# Designing a minibinder against DNA polymerase III subunit psi

The target is DNA polymerase III subunit psi from Shewanella.

Target sequence: MEKSAYLDAMGISRWSQGTEVKQAYVILVDKVSQELEAHPIISTVLSLIECPYTHCKFTTSLPKGSEVIWDMRRVKLPRSNAMLTSAPLSELEKVAQSKRELWNMIVAQQEMSK

Starting binder: SLEEYKEQAEEILNLANQMGDDDKAEQLKLLKRVKRAIRAVDKAKKAGASEKEIERGMRNARKAVRFGLGKAKLMMHN

This is the structural model for those sequences.
């Protein structure tokens, strides 16, 4: 399988090929800012789903060719079909219930990918 | 390594002790699974289990640690 520094096997990790291509996985947010580059919550979630931080791009609009791995927009429209959805990062920082809901999605996703 | 997993189990306990009662109780359930997985590897090694069986146990322990520590870190960020 696989792919460039920009993209890697997304979705639910079906594969690997040589080192020719990495895929960029998209994380949808309401606003792109520098604090997204090394945020502890994002790092922790990406580690849980085994997605390298360096393969992720943060955008505010739906990608043309990349898969959306995590939708953090307050309003999830237009629909992204993201693997994970959660409250915006600012809410995740402050609201324990939003963290619990995200955790439950991660567990459910991992049970499906067994 | 198994020693790293034992150290991470202690980190999970430390983080759980900083949580509110309900979150702590759920975190301790995950810690119990981590400890069970680590103990299973120790037991297999002492019993002379095959390298394949030990490797499977190590993969199981790594998964348990990843989930236990990941949840603890997620919940404790403020």
């Amino acid at each position: 399988m696989e792919k460039s520094a920009y993209l890697d096997a997304m979705g639910i990790s079906r594969w690997s090929q040589g080192t020719e291509v990495k895929q960029a996985y998209v994380i949808l947010v309401d606003k792109v800012s520098q604090e997204l580059e090394a945020h502890p919550i994002i790092s922790t979630v990406l580690s849980l789903i085994e997605c390298p931080y360096t393969h992720c791009k943060f955008t505010t609009s739906l990608p043309k060719g990349s898969e959306v791995i995590w939708d953090m927009r307050r309003v999830k429209l237009p629909r992204s079909n993201a693997m994970l959805t959660s409250a915006p990062l600012s809410e995740l920082e402050k609201v324990a219930q939003s963290k619990r809901e995200l955790w439950n999605m991660i567990v459910a996703q991992q049970e499906m990918s067994k | 390594s198994l020693e790293e997993y034992k150290e991470q189990a202690e980190e999970i306990l430390n983080l759980a002790n900083q949580m509110g009662d309900d979150d702590k109780a759920e975190q301790l359930k995950l810690l119990k699974r981590v400890k069970r997985a680590i103990r299973a590897v120790d037991k297999a090694k002492k019993a002379g289990a095959s390298e394949k069986e030990i490797e499977r146990g190590m993969r199981n322990a790594r998964k348990a640690v990843r989930f236990g520590l990941g949840k603890a870190k997620l919940m404790m960020h403020n």

All structures and binding effects described here are inferred by computation, and none has been observed in an experiment.

## The third helix and its neighbors

The first mutant makes two replacements in the binder's third helix, F to L at position 67 and L to H at position 74. In the starting design, which is the incumbent for now, F67 rests against target W103 and Q110, and L74 against target K99 and W103. The predicted effect is strongly negative. No reliable binding arrangement emerges, perhaps because a smaller side chain at 67 and a more polar one at 74 both cover the tryptophan less well.

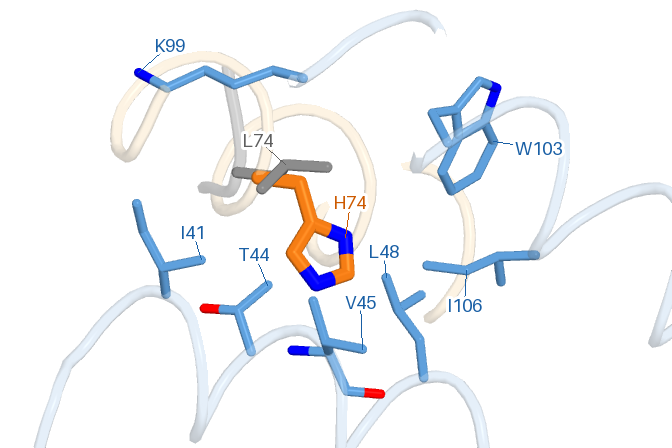
L to H at position 74, overlaid on the incumbent's pose near target T44, K99 and W103, with the old side chain gray, the new one orange and target residues blue. These views use one predicted model apiece and draw its polar contacts as dashes; a bond that most other predictions lack is treated as absent in the text.

Next come D to E at position 23, R to S at 66, G to P at 70 and M to Y at 75. D23, in the second helix, forms a salt bridge with target R100. R66 pairs with target E50 and hydrogen-bonds to the target's L48 backbone, G70 grazes target T44 and L48, and M75 lies against target K99 and R100. The predicted effect is again strongly negative, and the binder cannot be placed with confidence. Proline is a natural suspect, since it lacks the backbone NH that a helix needs.

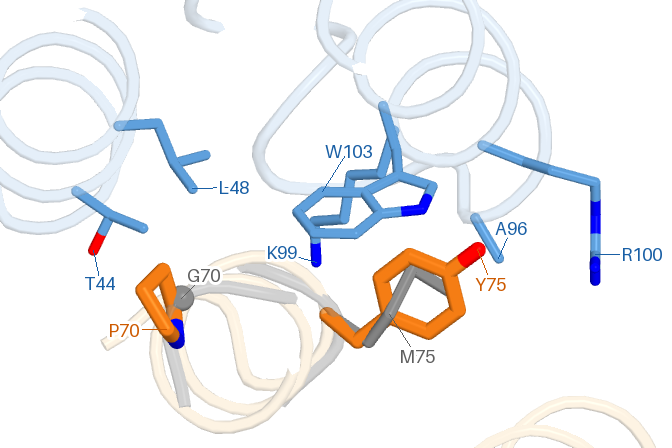
M to Y at position 75 and G to P at 70, with target T44, L48, K99 and R100.

Replacing D with Y at position 23 and R with Q at 66 alters the partners of target R100 and E50, respectively. This has a large negative predicted effect. Y23 touches and hydrogen-bonds to R100, while Q66 only brushes L48 and E50. Binder R62 takes over the pairing with E50, but binder L30 leaves target W103. The neutral side chains may be poor substitutes for the charged ones.

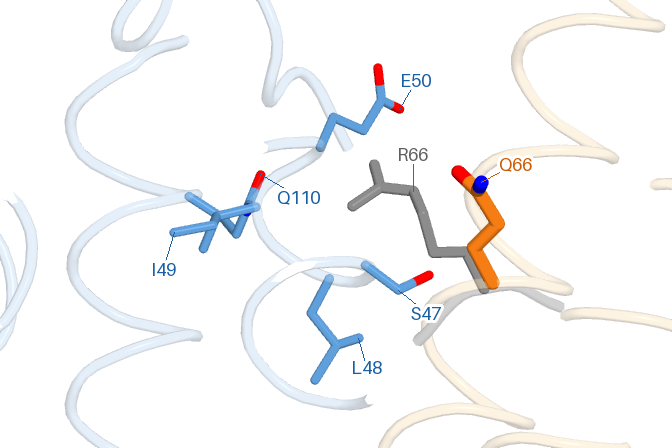
R to Q at position 66, with target S47, L48 and E50.

Another mutant combines K to Y at position 71 with L to R at 74. Both original residues lean on target W103, and L74 also meets target K99. The predicted effect is heavily negative, with no dependable pose. Arginine would bring a positive charge into a largely nonpolar patch beside K99, a plausible cause, though the tyrosine is not tested separately.

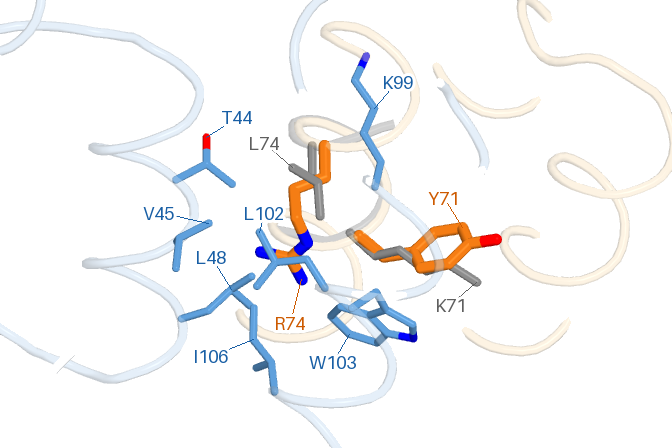
L to R at position 74 and K to Y at 71, overlaid on the incumbent's pose near target L48, K99 and W103.

L to R at position 74 returns alongside F to M at 67, K to P at 71 and K to M at 73. F67, K71 and L74 all contact target W103, whereas K73 just skims target T44. Here too the predicted effect is strongly negative. The complex is too uncertain to interpret, and either the arginine or a proline within the helix could be responsible.

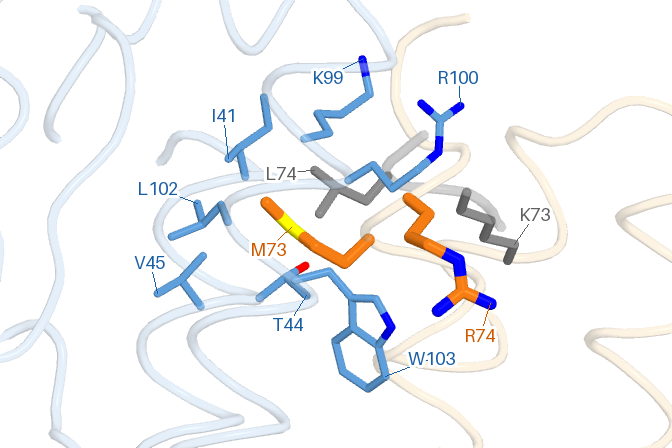
L to R at position 74 and K to M at 73, with target T44, K99 and W103.

## Around target W103 and Q110

The next replacements are D to E at position 23, K to Y at 63, F to S at 67 and K to Q at 73. D23 pairs with target R100 and F67 covers target W103 and Q110, while K63 and K73 lightly touch target K114 and T44, respectively. The predicted effect is sharply negative. E23 keeps the salt bridge and Q73 the light touch, but Y63 finds no steady partner and S67 hardly reaches the target. Binder L30 loses W103, and binder R66 loses its hydrogen bond to the target backbone. Shrinking a phenyl ring to a small polar group probably removes important buried surface.

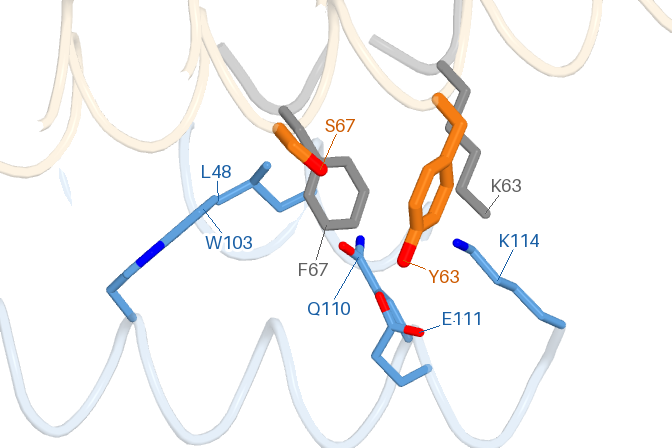
F to S at position 67 and K to Y at 63, with target L48, W103, Q110 and K114.

L to F at position 30 changes a second-helix contact with target W103, and K to L at 63 changes the residue grazing target K114. Together they have a large negative predicted effect. F30 still meets W103, L63 has no lasting contact, and binder F67 gains target L48 as binder R66 loses its hydrogen bond there. These modest shifts do not explain so large a decline.

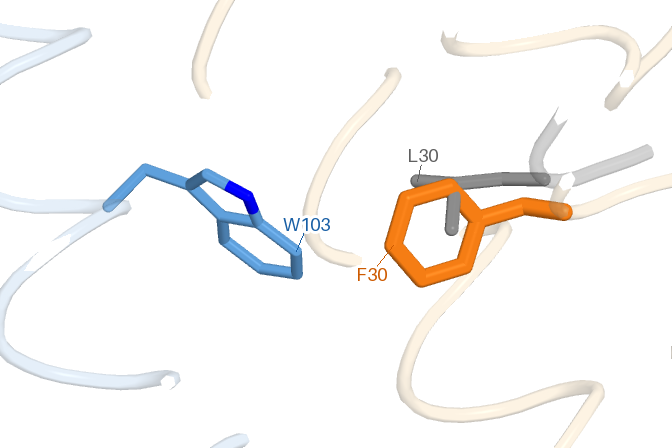
L to F at position 30, with target W103.

The following mutant has R to D at position 66 and H to M at 77. R66 engages target L48 and E50. H77, in the binder's terminal loop, sits against target P40 and I41 and hydrogen-bonds to target K99 through its backbone. The predicted effect is negative. M77 keeps those contacts and adds target T44, but D66 merely grazes L48, and binder L74 comes away from target K99 and W103. Repulsion between D66 and E50 may contribute.

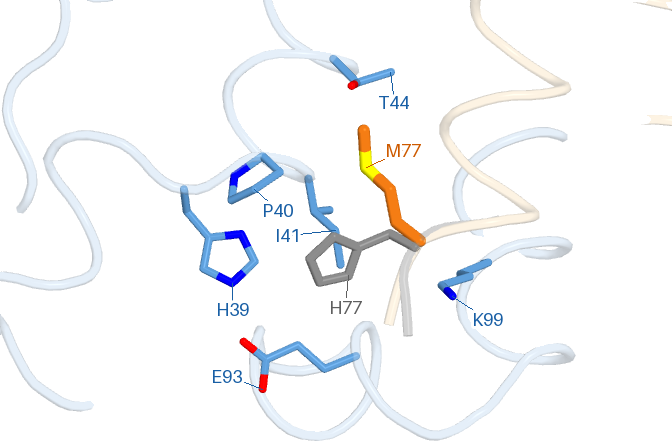
H to M at position 77, with target P40, I41, T44 and K99.

Now F goes to E at position 67, K to M at 71, M to W at 76 and N to H at 78. F67 and K71 both contact target W103, while M76 and N78 only brush target K99, with N78 also near target E93. The predicted effect is severely negative, and no convincing complex forms. Burying a carboxylate in place of the phenyl ring is likely to be costly, because it must shed its water.

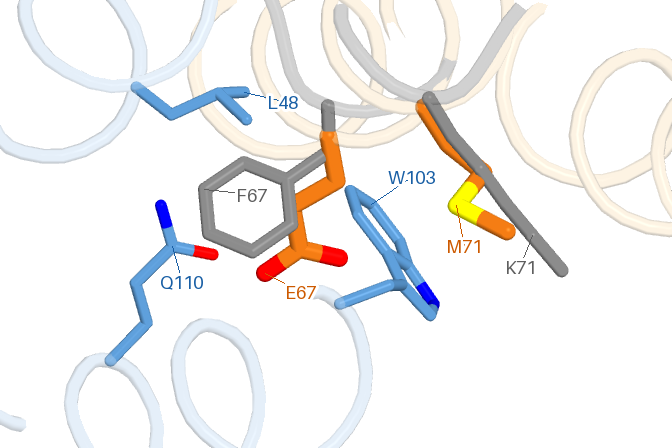
F to E at position 67 and K to M at 71, with target L48, W103 and Q110.

Another set joins L to F at position 30, K to T at 63, F to I at 67 and M to R at 75. L30 and F67 touch target W103, K63 skims target K114, and M75 rests on target K99 and R100. A strongly negative predicted effect follows, leaving the pose unresolved. Isoleucine lacks the flat face of phenylalanine, and R75 would sit beside two positive charges, so either could be at fault.

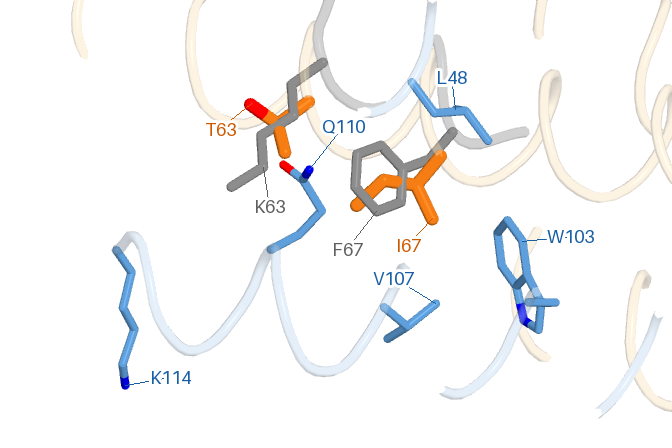
F to I at position 67 and K to T at 63, with target L48, W103, Q110 and K114.

K to R at position 63 is then paired with K to Y at 71. The first lysine grazes target K114, and the second lies along target W103. The predicted effect is positive, and this mutant becomes the incumbent. R63 hydrogen-bonds to target Q110, including its backbone, while Y71 sits against W103. Elsewhere in the binder, E26 gains a hydrogen bond to W103, F67 reaches target L48, and the L74 backbone bonds to target K99, although R66 loses its bond to L48. Arginine's several donors and tyrosine's broad ring may both help. Since Y71 is tolerated here, R74 looks the likelier problem in their earlier pairing.

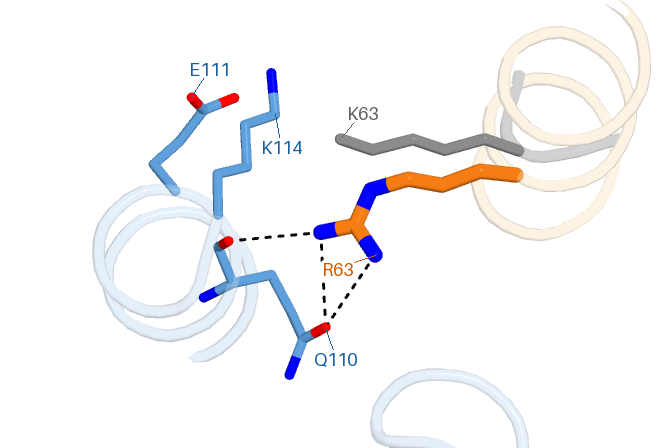
K to R at position 63, with target Q110, E111 and K114.

## The surface from target P40 to E50

With R63 and Y71 carried forward, the next mutant has E to D at position 26, L to V at 74, M to Q at 75 and H to F at 77. E26 hydrogen-bonds to target W103, and L74 touches it too. L74, M75 and H77 all engage target K99, with M75 also on target R100 and H77 on target P40 and I41. The predicted effect is strongly negative. No trustworthy pose remains to show why, though the shorter side chains at 26 and 74 may fall short of W103.

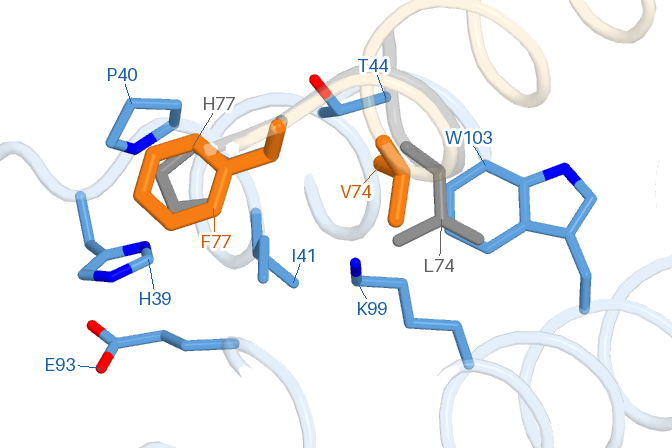
H to F at position 77 and L to V at 74, with target P40, I41, K99 and W103.

D to E at position 23 and R to F at 66 change the residues that form salt bridges with target R100 and E50. The predicted effect comes out negative. E23 preserves its bridge, while F66 settles against target S47 and L48. Binder E26 and F67 add contacts with target W103 and M112, respectively, but binder L74 no longer presses on target K99. The extra packing apparently fails to make up for losing a polar interaction at 66.

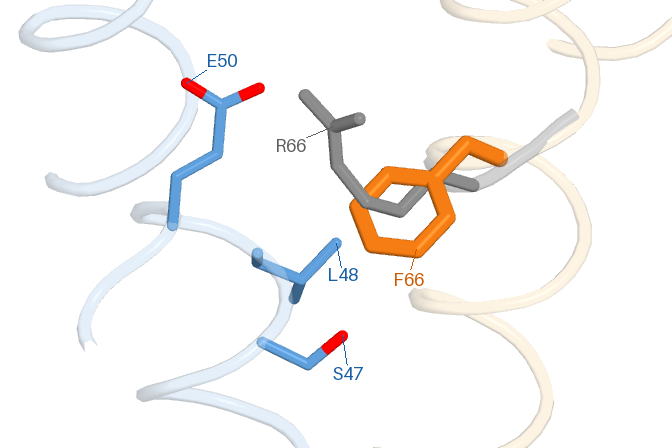
R to F at position 66, with target S47, L48 and E50.

The next mutant carries A to E at position 49, R to K at 66, L to I at 74 and H to V at 77. A49 lies in a loop with no steady target contact. R66 pairs with target E50, L74 meets target K99 and W103, and H77 covers target P40 and I41. Their combined predicted effect is positive, so all four enter the incumbent. K66 gives up E50, hydrogen-bonds to the backbone of target S47 and leans on target L48. I74 adds target T44 but lacks the backbone bond to K99, V77 keeps the histidine's contacts, and binder E49 stays off the interface. Binder M75 loses target R100. Compact branched side chains may fit this surface well, but no single replacement can be credited.

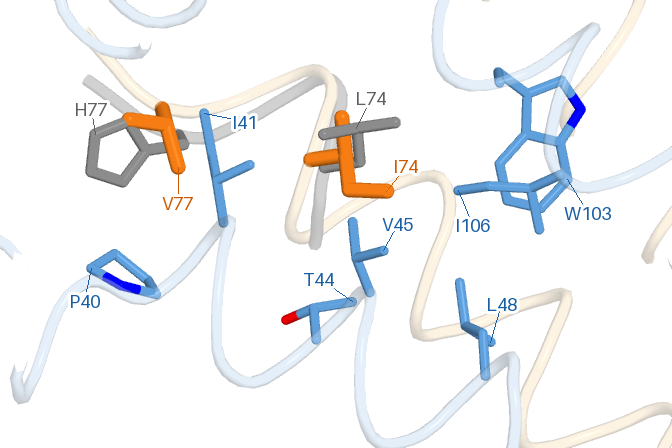
L to I at position 74 and H to V at 77, with target P40, I41, T44 and W103.

## The contacts flanking target W103

F to M at position 67, I to M at 74, M to L at 75 and N to D at 78 follow. F67 spans target L48, W103 and Q110, and I74 spans target T44, K99 and W103. M75 touches target K99, and N78 grazes target E93. The predicted effect is strongly negative. M67 loses L48, M74 trades K99 for target L102, and binder V77 slips off target P40. L75 adds a backbone bond to K99, and D78 stays near the like-charged E93. Shape seems to matter here, since flexible methionines keep the hydrophobic character yet miss contacts.

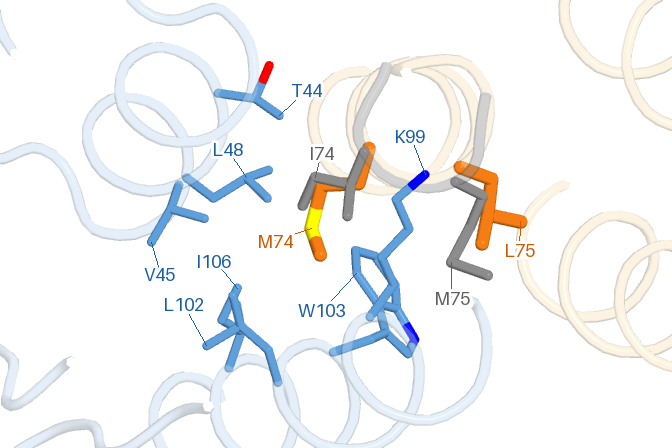
I to M at position 74 and M to L at 75, with target T44, K99, L102 and W103.

Another mutant brings E to H at position 26, L to N at 30, R to T at 63 and I to V at 74. E26, L30 and I74 all engage target W103, and R63 bonds to target Q110. The predicted effect is negative. H26 retains the hydrogen bond and binder M75 regains target R100, but N30 and T63 make no steady contact. V74 reaches only target T44 and K99. Thinner coverage of W103 and the missing Q110 bond probably account for the decline.

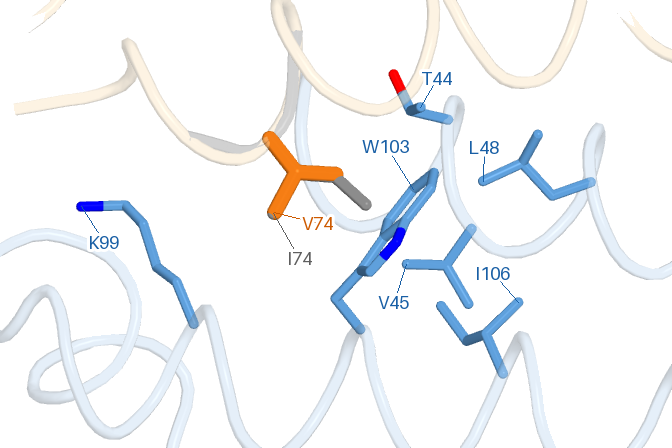
I to V at position 74, with target T44, K99 and W103.

G to L at position 70 comes with I to E at 74. G70 lies close to target T44, L48 and W103 with little contact, while I74 fits among target T44, K99 and W103. The predicted effect is heavily negative, and the binder has no well-defined placement. Leucine may crowd the narrow gap over the glycine, and glutamate puts charge into a nonpolar site.

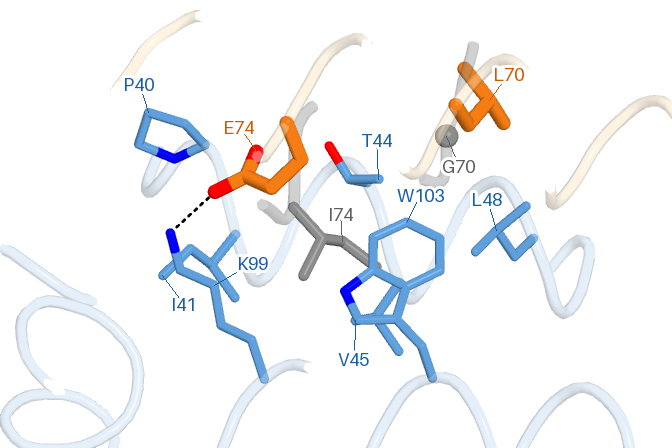
I to E at position 74 and G to L at 70, with target T44, L48, K99 and W103.

E to F at position 26 changes the hydrogen-bond partner of target W103, and F to L at 67 changes the ring spanning target L48, W103 and Q110. This pair has a negative predicted effect. F26 rests on W103 without the hydrogen bond, and L67 touches W103 alone, although binder M75 recovers target R100. Leucine seems too small to cover the ring's whole footprint.

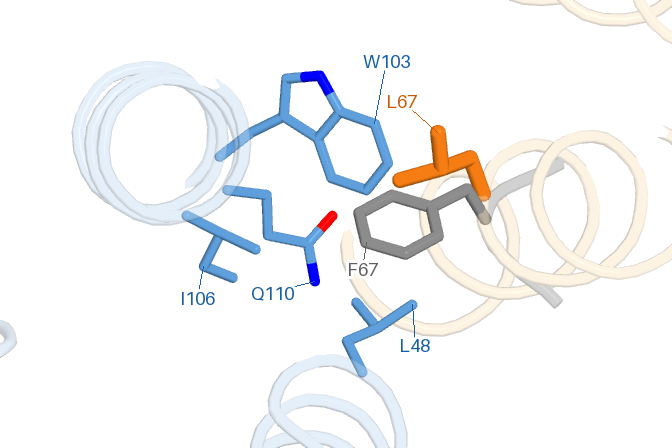
F to L at position 67, with target L48, W103 and Q110.

## What the target asks of a binder

The best design overall is the incumbent with E49, R63, K66, Y71, I74 and V77. It is predicted to bind better than the starting design, and its modelled interface is confident.

Final binder: SLEEYKEQAEEILNLANQMGDDDKAEQLKLLKRVKRAIRAVDKAKKAGESEKEIERGMRNARRAVKFGLGYAKIMMVN

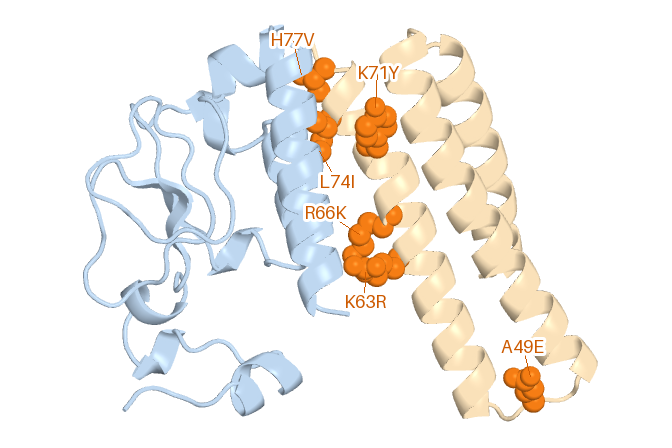
The whole final complex, with the target pale blue, the binder pale orange and side chains that differ from the start as orange spheres.

Because every mutant combines replacements, preferences at single positions remain inferences. The predictions favor surrounding target W103 with binder L30, F67, Y71 and I74, plus a hydrogen bond from E26. Position 67 does best with phenylalanine, which also reaches target L48 and Q110. Position 74 favors a branched hydrophobic residue long enough to meet W103. Nearby, binder K73 rests on target T44, M75 on target K99, and V77 on target P40 and I41.

Around that core, the predictions favor an acid at 23 facing target R100, arginine at 63 bonding to target Q110, and a long basic side chain at 66 near target S47 and L48. The salt bridge to target E50 appears dispensable. They argue against charged or polar residues at 67 and 74, bulk in place of G70, and proline within the third helix.